# A nanobody against a putative bacterial acetyltransferase

A tryptophan set in a helix is the landmark of this site on the target, a putative bacterial acetyltransferase. Around it lie phenylalanines and aliphatic side chains, interspersed with charged and polar groups. The binder is a nanobody, and each mutant is made from the best design so far, called the template. All structures and binding effects are computed rather than measured, and may be mistaken.

Target sequence: MKIRPYRETDTEALALLFTRAVHGLAGRDYDERQLKAWAPQPPDLDFWGTRLTTVRTLVAEENSEPVGFISYEQNGHIDLLYASPQSARQGVASALYRETEALLLSSGIRELFTEASTVARPFFESRGFQVTEEQRVELHGITFRRFGMRKVIAGHGE

Starting nanobody: EVQLVESGGGLVQPGGSLRLSCTTSTSLFRFFSMGWYRQAPGKQRELVASISPYGSTNYADSMKGRFTISRDNARNTVFLEMNNLTTEDTAVYYCNALSTLFPGFPDNYWGQGTQVTVSS

Co-folded model of the target and the binder:
């Protein structure tokens, strides 16, 4: 598995990866109406091209195929983190997160923060994030829950 | 639904300055990444600058040091200060509002554009 910077030629593959991952959550915490709103099919490539190029994005690949990605901001904000449901390899999300945390720490960041879905919350908790806020956001008649989460990463790992 | 209104374009001499502004109609402005893009005739639309809901900025390399993006969340407005303009900066400048809500809709809105012309 190789982790590298995003390229514009990755946009469609990453949009499809995200869409498949989200729709793979059917029958868990989300109904089909929420999943369709969250990840429209087919994905809007203009949206994805804009979203992935205005932040920093790392791609995990195996055999020259994207198997996950993480997007983040240099202020410590974790934007998106997704792994392909079709990949049998475990630990793709963990590897992407560790690389991103290391990069941000080396640049002087002392606190990471994110807005996690209900499904993503346990992943971030296992990485030492704590919930600081529950948010309810309504858009287009659909309500979504998300959790503001933060982790202190001091310069010496505290 | 969401409307973006650009202003501040016009004709300016080389070496001059302009300040573009873009006001949005949405109460969800604080959840949008705001950006300025430009398109010259016969060219692809390109990023000039963007600013996240958290104030993090991103500039195209050719604009660093000459252009400054900022936002006023109280007035739902994003600004682009452009200094030391050259004829190569002549383009239509577009405001962009991109949703960063998660989970949420992939909302992506574009303004109609404002012309910037740099000519002696």
């Amino acid at each position: 598995m190789k982790i590298r910077p995003y390229r514009e030629t990755d946009t469609e593959a990453l949009a499809l990866l995200f869409t498949r991952a989200v729709h793979g959550l059917a029958g868990r915490d989300y109904d089909e109406r929420q999943l369709k709103a969250w990840a429209p099919q087919p994905p809007d490539l203009d949206f994805w091209g804009t979203r992935l190029t205005t932040v920093r994005t790392l791609v995990a690949e195996e055999n020259s195929e994207p198997v996950g990605f993480i997007s983040y901001e240099q202020n410590g904000h974790i934007d998106l983190l997704y792994a392909s449901p079709q990949s049998a390899r475990q630990g793709v999300a963990s590897a992407l997160y560790r690389e991103t945390e290391a990069l941000l720490l080396s640049s002087g960041i002392r606190e990471l923060f994110t807005e996690a879905s209900t499904v993503a919350r346990p992943f971030f908790e296992s990485r030492g994030f704590q919930v600081t806020e529950e948010q309810r956001v309504e858009l287009h008649g659909i309500t979504f829950r998300r959790f503001g989460m933060r982790k202190v990463i001091a310069g010496h790992g505290e | 639904e969401v409307q973006l209104v650009e202003s501040g374009g016009g004709l300016v001499q080389p070496g001059g300055s302009l300040r573009l502004s873009c006001t949005t109609s949405t109460s969800l402005f604080r959840f949008f990444s705001m950006g300025w893009y430009r398109q010259a005739p016969g060219k692809q639309r390109e990023l000039v600058a963007s600013i996240s809901p958290y104030g993090s900025t991103n500039y195209a390399d050719s604009m660093k040091g000459r252009f400054t993006i900022s936002r006023d969340n109280a007035r739902n407005t994003v600004f682009l200060e452009m200094n030391n303009l050259t004829t190569e900066d002549t383009a239509v400048y577009y405001c962009n509002a991109l949703s960063t809500l998660f989970p949420g809709f992939p909302d992506n809105y574009w303004g109609q554009g404002t012309q910037v012309t740099v000519s002696s």

Numbering runs sequentially along each chain and follows no antibody scheme. Initially, the nanobody's CDR3 loop lies against target Trp38, Phe47 and their neighbours, while CDR2 donates hydrogen bonds to target Glu73 and Glu115.

## 1. Leu101 to Ala

Leu101, in CDR3, rests against target Val137. Per the model, shortening it to Ala probably impairs recognition of the target severely. No reliable bound structure emerges, but a methyl group plausibly falls short of the nonpolar surface that leucine covers. The starting design remains the template.

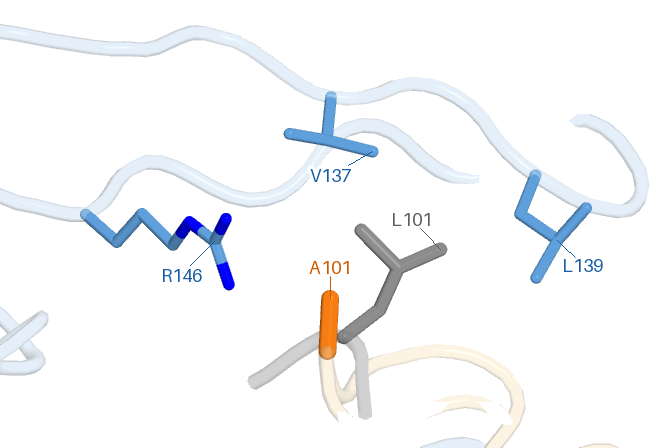
Leu101 (gray) to Ala (orange), overlaid on the template's pose, with target Val137, Leu139 and Arg146 in blue. Dashes in these pictures mark polar contacts in a single prediction; some don't hold up in repeat predictions, and the text doesn't count them.

## 2. Ser56 to His

Ser56, in CDR2, lies against target Glu73. My guess is that mutation to His greatly weakens predicted binding. The mutant cannot be placed with confidence, perhaps because an imidazole ring needs more room than this spot offers. Ser56 stays.

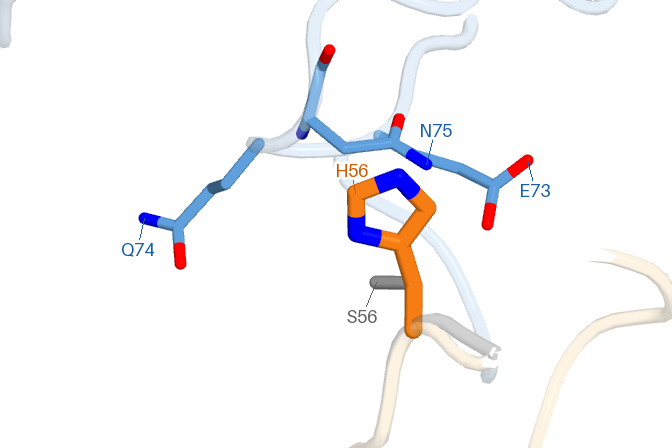
Ser56 to His, overlaid on the template's pose beside target Glu73, Gln74 and Asn75.

## 3. Pro103 to Ala

Pro103 of CDR3 nestles against target Trp38 and Phe144. With Ala in its place, predicted affinity decreases sharply relative to the template. The new contacts are uncertain. Proline both restrains a loop and fits well against aromatic rings, and the discarded mutant may lose both benefits.

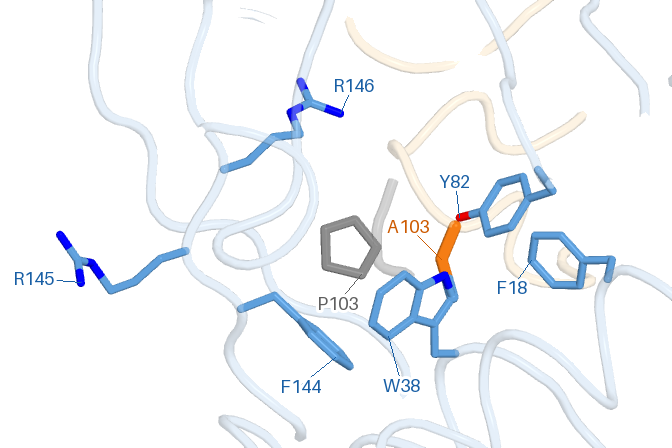
Pro103 to Ala, with target Phe18, Trp38, Tyr82 and Phe144.

## 4. Leu98 to Gln

Leu98, early in CDR3, contacts target Phe47, Thr50 and Arg51 along a helix. Computed affinity following mutation to Gln turns out far lower, so leucine is retained. The binding mode is unresolved, but an amide would probably shed water here without finding compensating hydrogen bonds.

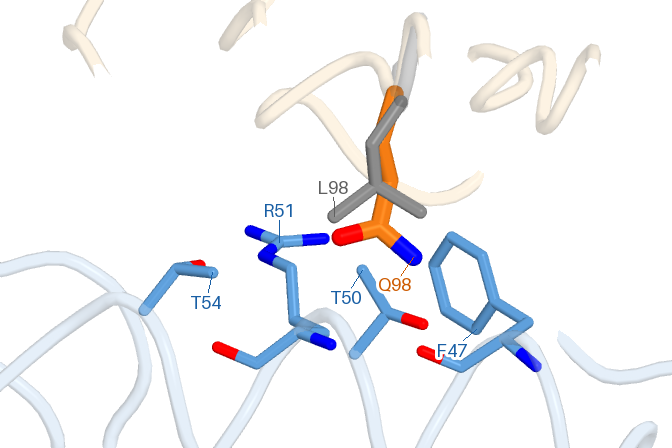
Leu98 to Gln, superimposed on the template's pose near target Phe47, Thr50, Arg51 and Thr54.

## 5. Gly104 to Met

Gly104 of CDR3 only grazes target Ala37 and Trp38. When Met is introduced into the template, modelled binding declines steeply, and no dependable complex is found. There may be no space for a long side chain, or the loop may need backbone angles that favor glycine. Gly104 stays.

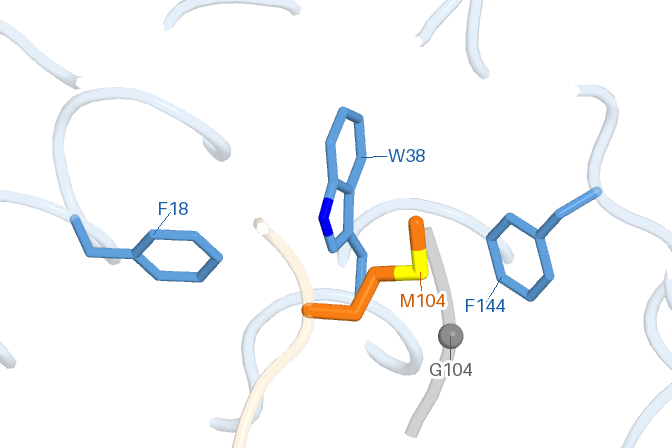
Gly104 to Met, overlaid on the template's pose with target Phe18, Trp38 and Phe144.

## 6. Phe105 to Leu

Phe105, in CDR3, touches target Ala37, Leu139 and His140. Per the model, mutation to Leu probably causes a large loss of recognition. The mutant has no settled placement and is set aside. Leucine is also hydrophobic, which suggests that the breadth and flatness of the ring matter in bridging these two target segments.

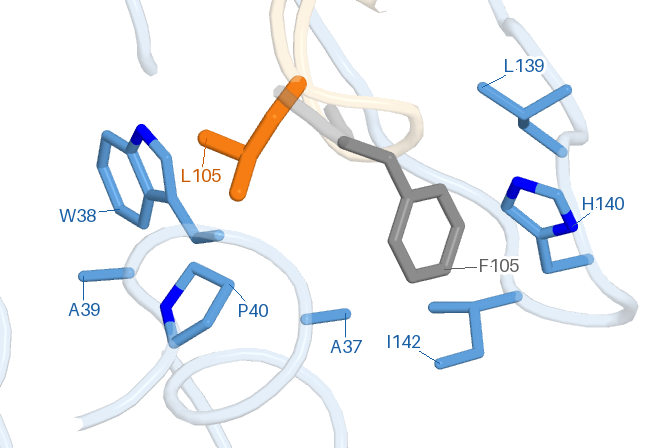
Phe105 to Leu, drawn on the template's pose with target Ala37, Trp38, Leu139 and His140.

## 7. Leu101 to Val

Leu101, the CDR3 partner of target Val137, now becomes Val. The expectation is that this weakens binding greatly, and the template stands. The geometry is uncertain, but valine, like alanine, is shorter than leucine, so reach seems to count as well as nonpolar character.

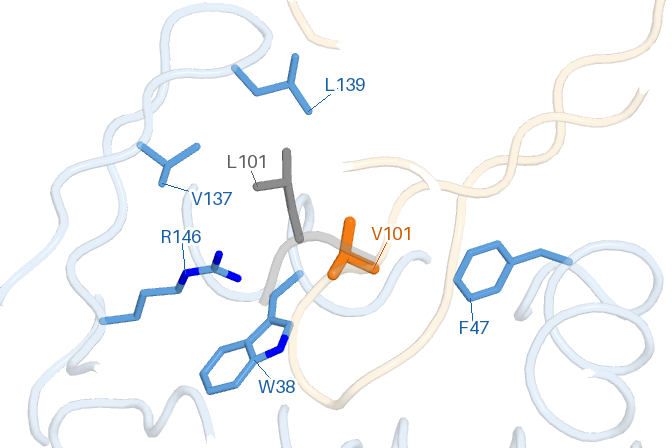
Leu101 to Val, superimposed on the template's pose near target Val137, Leu139 and Arg146.

## 8. Thr100 to Leu

Thr100 of CDR3 brushes target Arg51 and Arg146. Following mutation to Leu, predicted affinity falls far below that of the template, which keeps its threonine. No trustworthy contacts can be assigned. A larger, wholly nonpolar side chain may sit poorly near these charged groups.

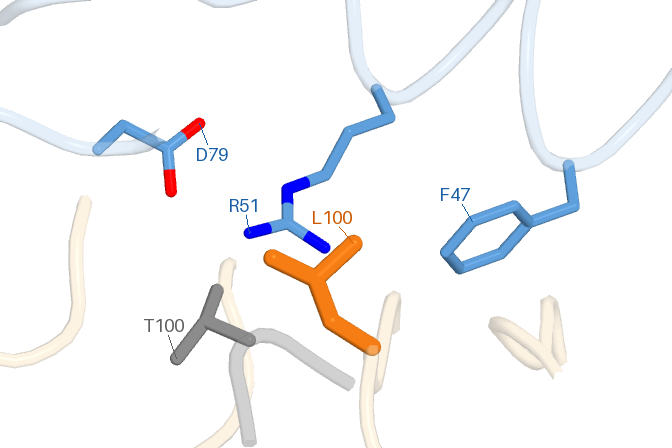
Thr100 to Leu, overlaid on the template's pose with target Phe47, Arg51 and Asp79.

## 9. Asn96 to Ser

Asn96, at the base of CDR3, makes only glancing contact with target Thr50. Modelled affinity with Ser here turns out much lower, with no well-defined complex, and the mutation is dropped. So light a contact does not explain the loss; asparagine may instead help to shape the loop.

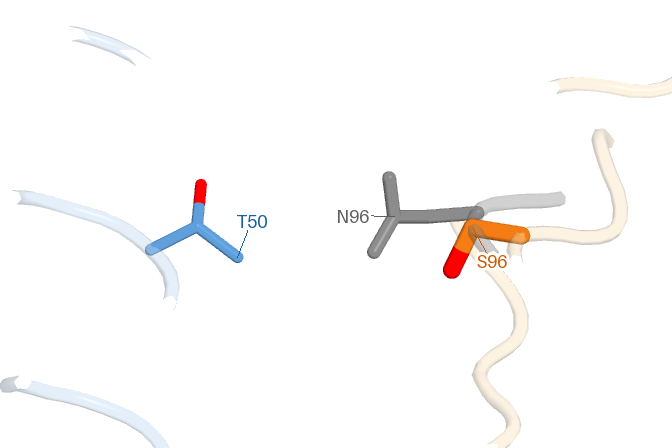
Asn96 to Ser, beside target Thr50.

## 10. Gly104 to Leu

Gly104 of CDR3 skirts target Ala37 and Trp38. When Leu takes its place, predicted binding declines drastically, and the mutant's position is unclear. A branched side chain thus fares like flexible methionine, consistent with a tight space or a turn that depends on glycine. The template is unchanged.

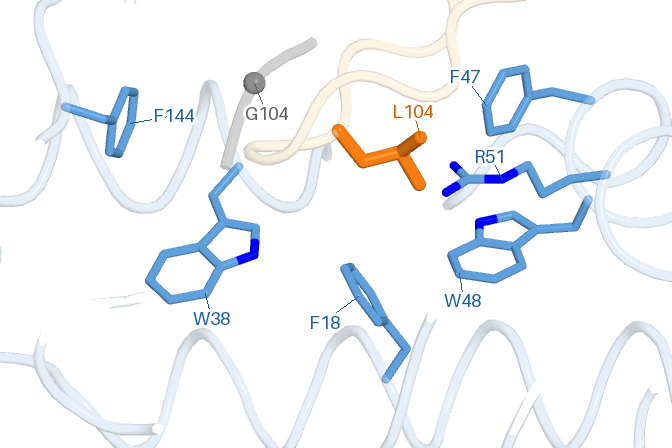
Gly104 to Leu, with target Phe18, Trp38, Phe47 and Phe144.

## 11. Asn58 to Gly

Asn58, in CDR2, lightly touches target Thr53 and Thr54. Per the model, mutation to Gly probably impairs recognition, though less severely than the preceding mutations. No firm structure shows why, but glycine removes a potential hydrogen-bonding group and may loosen the backbone. Asn58 is kept.

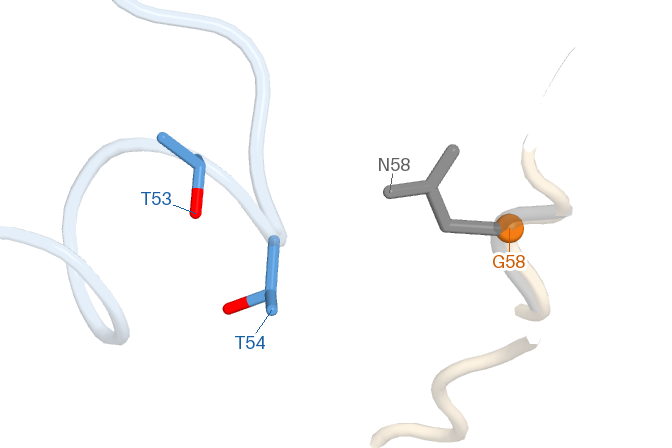
Asn58 to Gly, drawn on the template's pose beside target Thr53 and Thr54.

## 12. Ser56 to Val

Ser56, the CDR2 neighbour of target Glu73, is changed to Val. My guess, from the computation, is that this weakens binding greatly, so it is not carried forward. Its contacts are unresolved. Branched nonpolar bulk could crowd the glutamate and hinder its hydration.

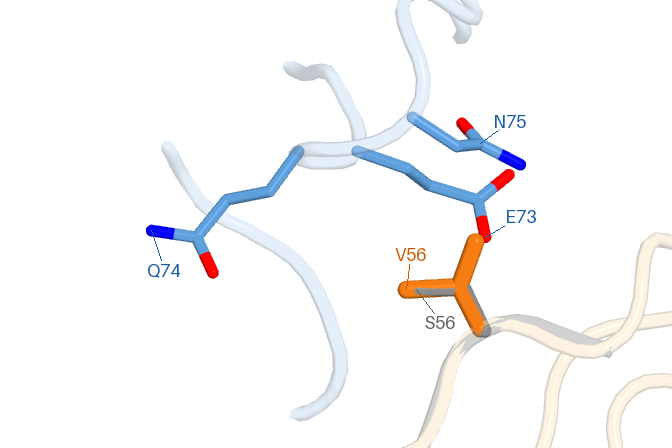
Ser56 to Val, overlaid on the template's pose near target Glu73, Gln74 and Asn75.

## 13. Ser56 to Asn

The same CDR2 serine, against target Glu73, now becomes Asn. With the template as reference, computed affinity decreases steeply, and no convincing bound arrangement appears. Serine stays. Since aromatic, aliphatic and amide replacements all fare badly, their greater size is a likelier cause than their polarity.

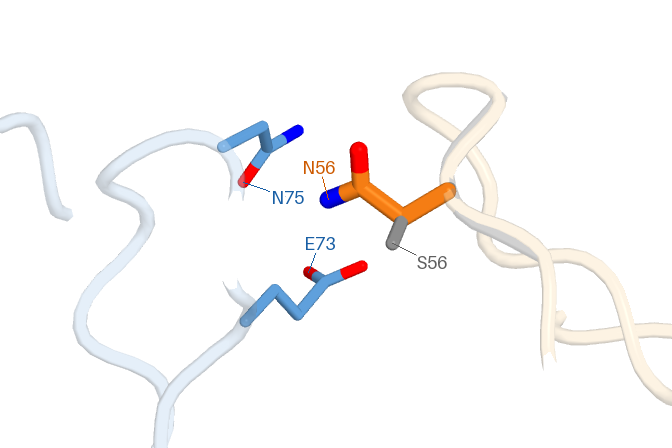
Ser56 to Asn, superimposed on the template's pose with target Glu73 and Asn75.

## 14. Phe31 to Gly

Phe31, in CDR1, just reaches target Arg146. Predicted affinity following mutation to Gly turns out lower, and phenylalanine is retained. The mutant cannot be positioned reliably, and the marginal contact hardly accounts for the result. The ring may support neighbouring loops, or glycine may make CDR1 too mobile.

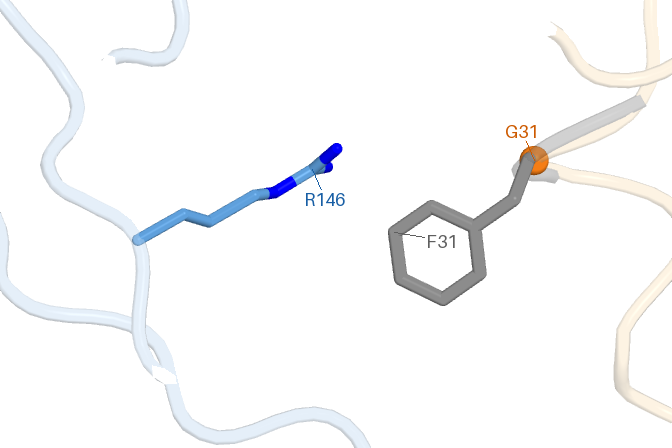
Phe31 to Gly, drawn on the template's pose beside target Arg146.

## 15. Asp107 to Glu

Asp107 of CDR3 forms a hydrogen bond with target His140. When Glu is introduced, modelled binding improves, and this mutant becomes the template.

Glu107 gives up the hydrogen bond and only skims target Phe47, Leu139 and His140. Elsewhere, binder Thr100 settles against target Arg51, while binder Phe102 loses contact with target Ser117. The glutamate's own contacts do not explain the gain. Its extra methylene may let the loop seat differently while preserving the charge.

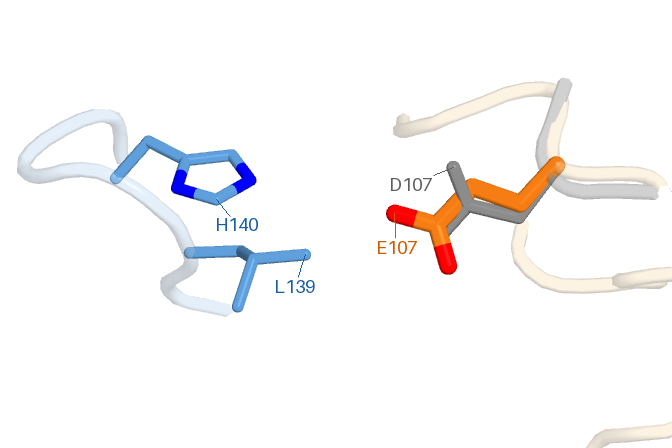
Asp107 to Glu, with target Leu139 and His140.

## 16. Phe102 to Ile

In the new template, Phe102 of CDR3 lies among target Phe18, Trp38, Phe47, Arg51 and Leu80. Per the model, mutation to Ile probably enhances recognition, and it joins Glu107 in the template.

Ile102 still touches target Trp38 but otherwise meets Leu139 and Phe144. The smaller, branched side chain may allow a better fit around the tryptophan while keeping this part of the interface hydrophobic.

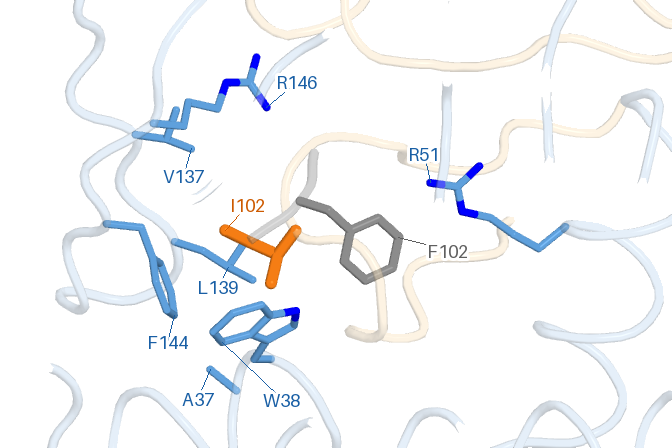
Phe102 to Ile, with target Trp38, Arg51, Leu139 and Phe144.

## 17. Tyr54 to Lys

Tyr54, in CDR2, lies against target His77, Phe113 and Glu115 and forms a hydrogen bond with that glutamate. The expectation is that mutation to Lys greatly weakens binding, so tyrosine stays. No secure placement is obtained. Lysine could in principle pair with the carboxylate, but its flexible chain probably cannot replace a ring that both covers surface and positions a hydroxyl.

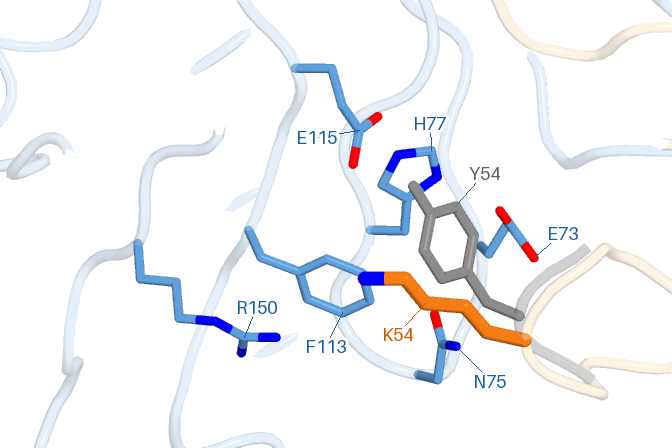
Tyr54 to Lys, overlaid on the template's pose with target His77, Phe113 and Glu115.

## 18. Ser56 to Gly

Ser56 of CDR2, still resting on target Glu73, is changed to Gly. Predicted affinity increases relative to the template, and the mutation is adopted.

Gly56 itself scarcely meets target Glu73 and Asn75, but its neighbours gain contacts. Binder Ser50 forms a hydrogen bond to the backbone of target Thr54, the backbone of binder Tyr54 forms one to target Asn75, and binder Asn58 closes against target Thr54. Removing the side chain probably lets CDR2 sit closer, which would also explain the losses with His, Val and Asn.

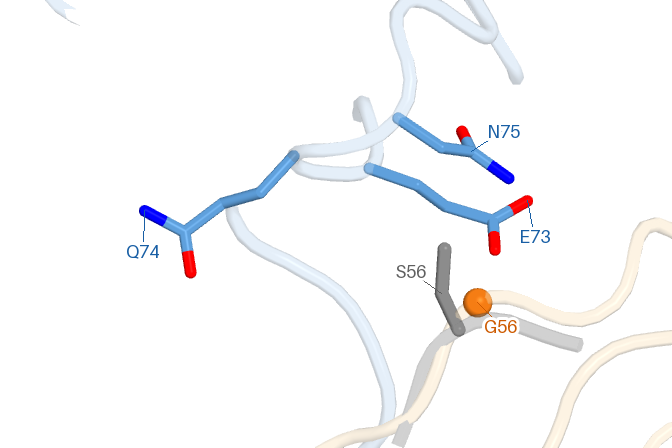
Ser56 to Gly, with target Glu73, Gln74 and Asn75.

## The resulting design and what the target favors

The best design combines Ser56 to Gly, Phe102 to Ile and Asp107 to Glu. It is predicted to bind far better than the starting nanobody, and its interface is modelled with confidence.

Final sequence: EVQLVESGGGLVQPGGSLRLSCTTSTSLFRFFSMGWYRQAPGKQRELVASISPYGGTNYADSMKGRFTISRDNARNTVFLEMNNLTTEDTAVYYCNALSTLIPGFPENYWGQGTQVTVSS

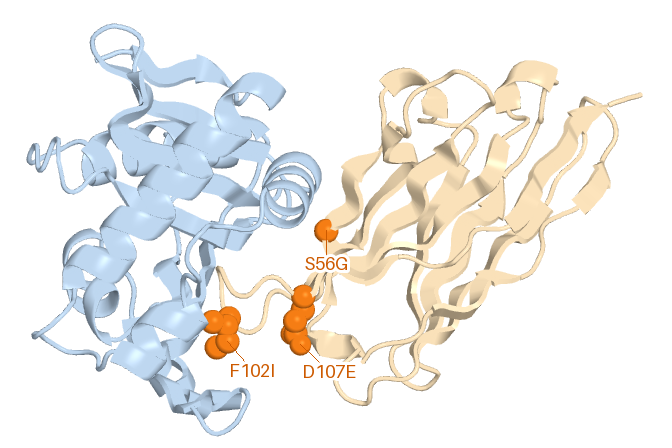
The final complex, with the target pale blue, the binder pale orange and the mutated positions Gly56, Ile102 and Glu107 as orange spheres.

The predictions favor a closely fitted, hydrophobic CDR3 around target Trp38. Binder Ile102 and Pro103 both rest on this residue, and Gly104 joins it through a hydrogen bond between their backbones. Leucine suits binder position 98, against the target helix bearing Phe47, and position 101, against target Val137. An aromatic ring is preferred at binder position 105, and Glu is preferred to Asp at 107.

In CDR2, they favor close approach and hydrogen bonding: serines at 50 and 52 for target Thr54 and Glu73, tyrosine at 54 for target Glu115 and the nearby rings, glycine at 56, and asparagine at 58 for the backbone of target Thr53.

They disfavor added bulk at binder positions 56, 100 and 104, shorter side chains at 101 and 103, a polar amide at 98 and lysine at 54. They also favor keeping binder Phe31 and Asn96, since even residues that make little contact with the target can be costly to trim.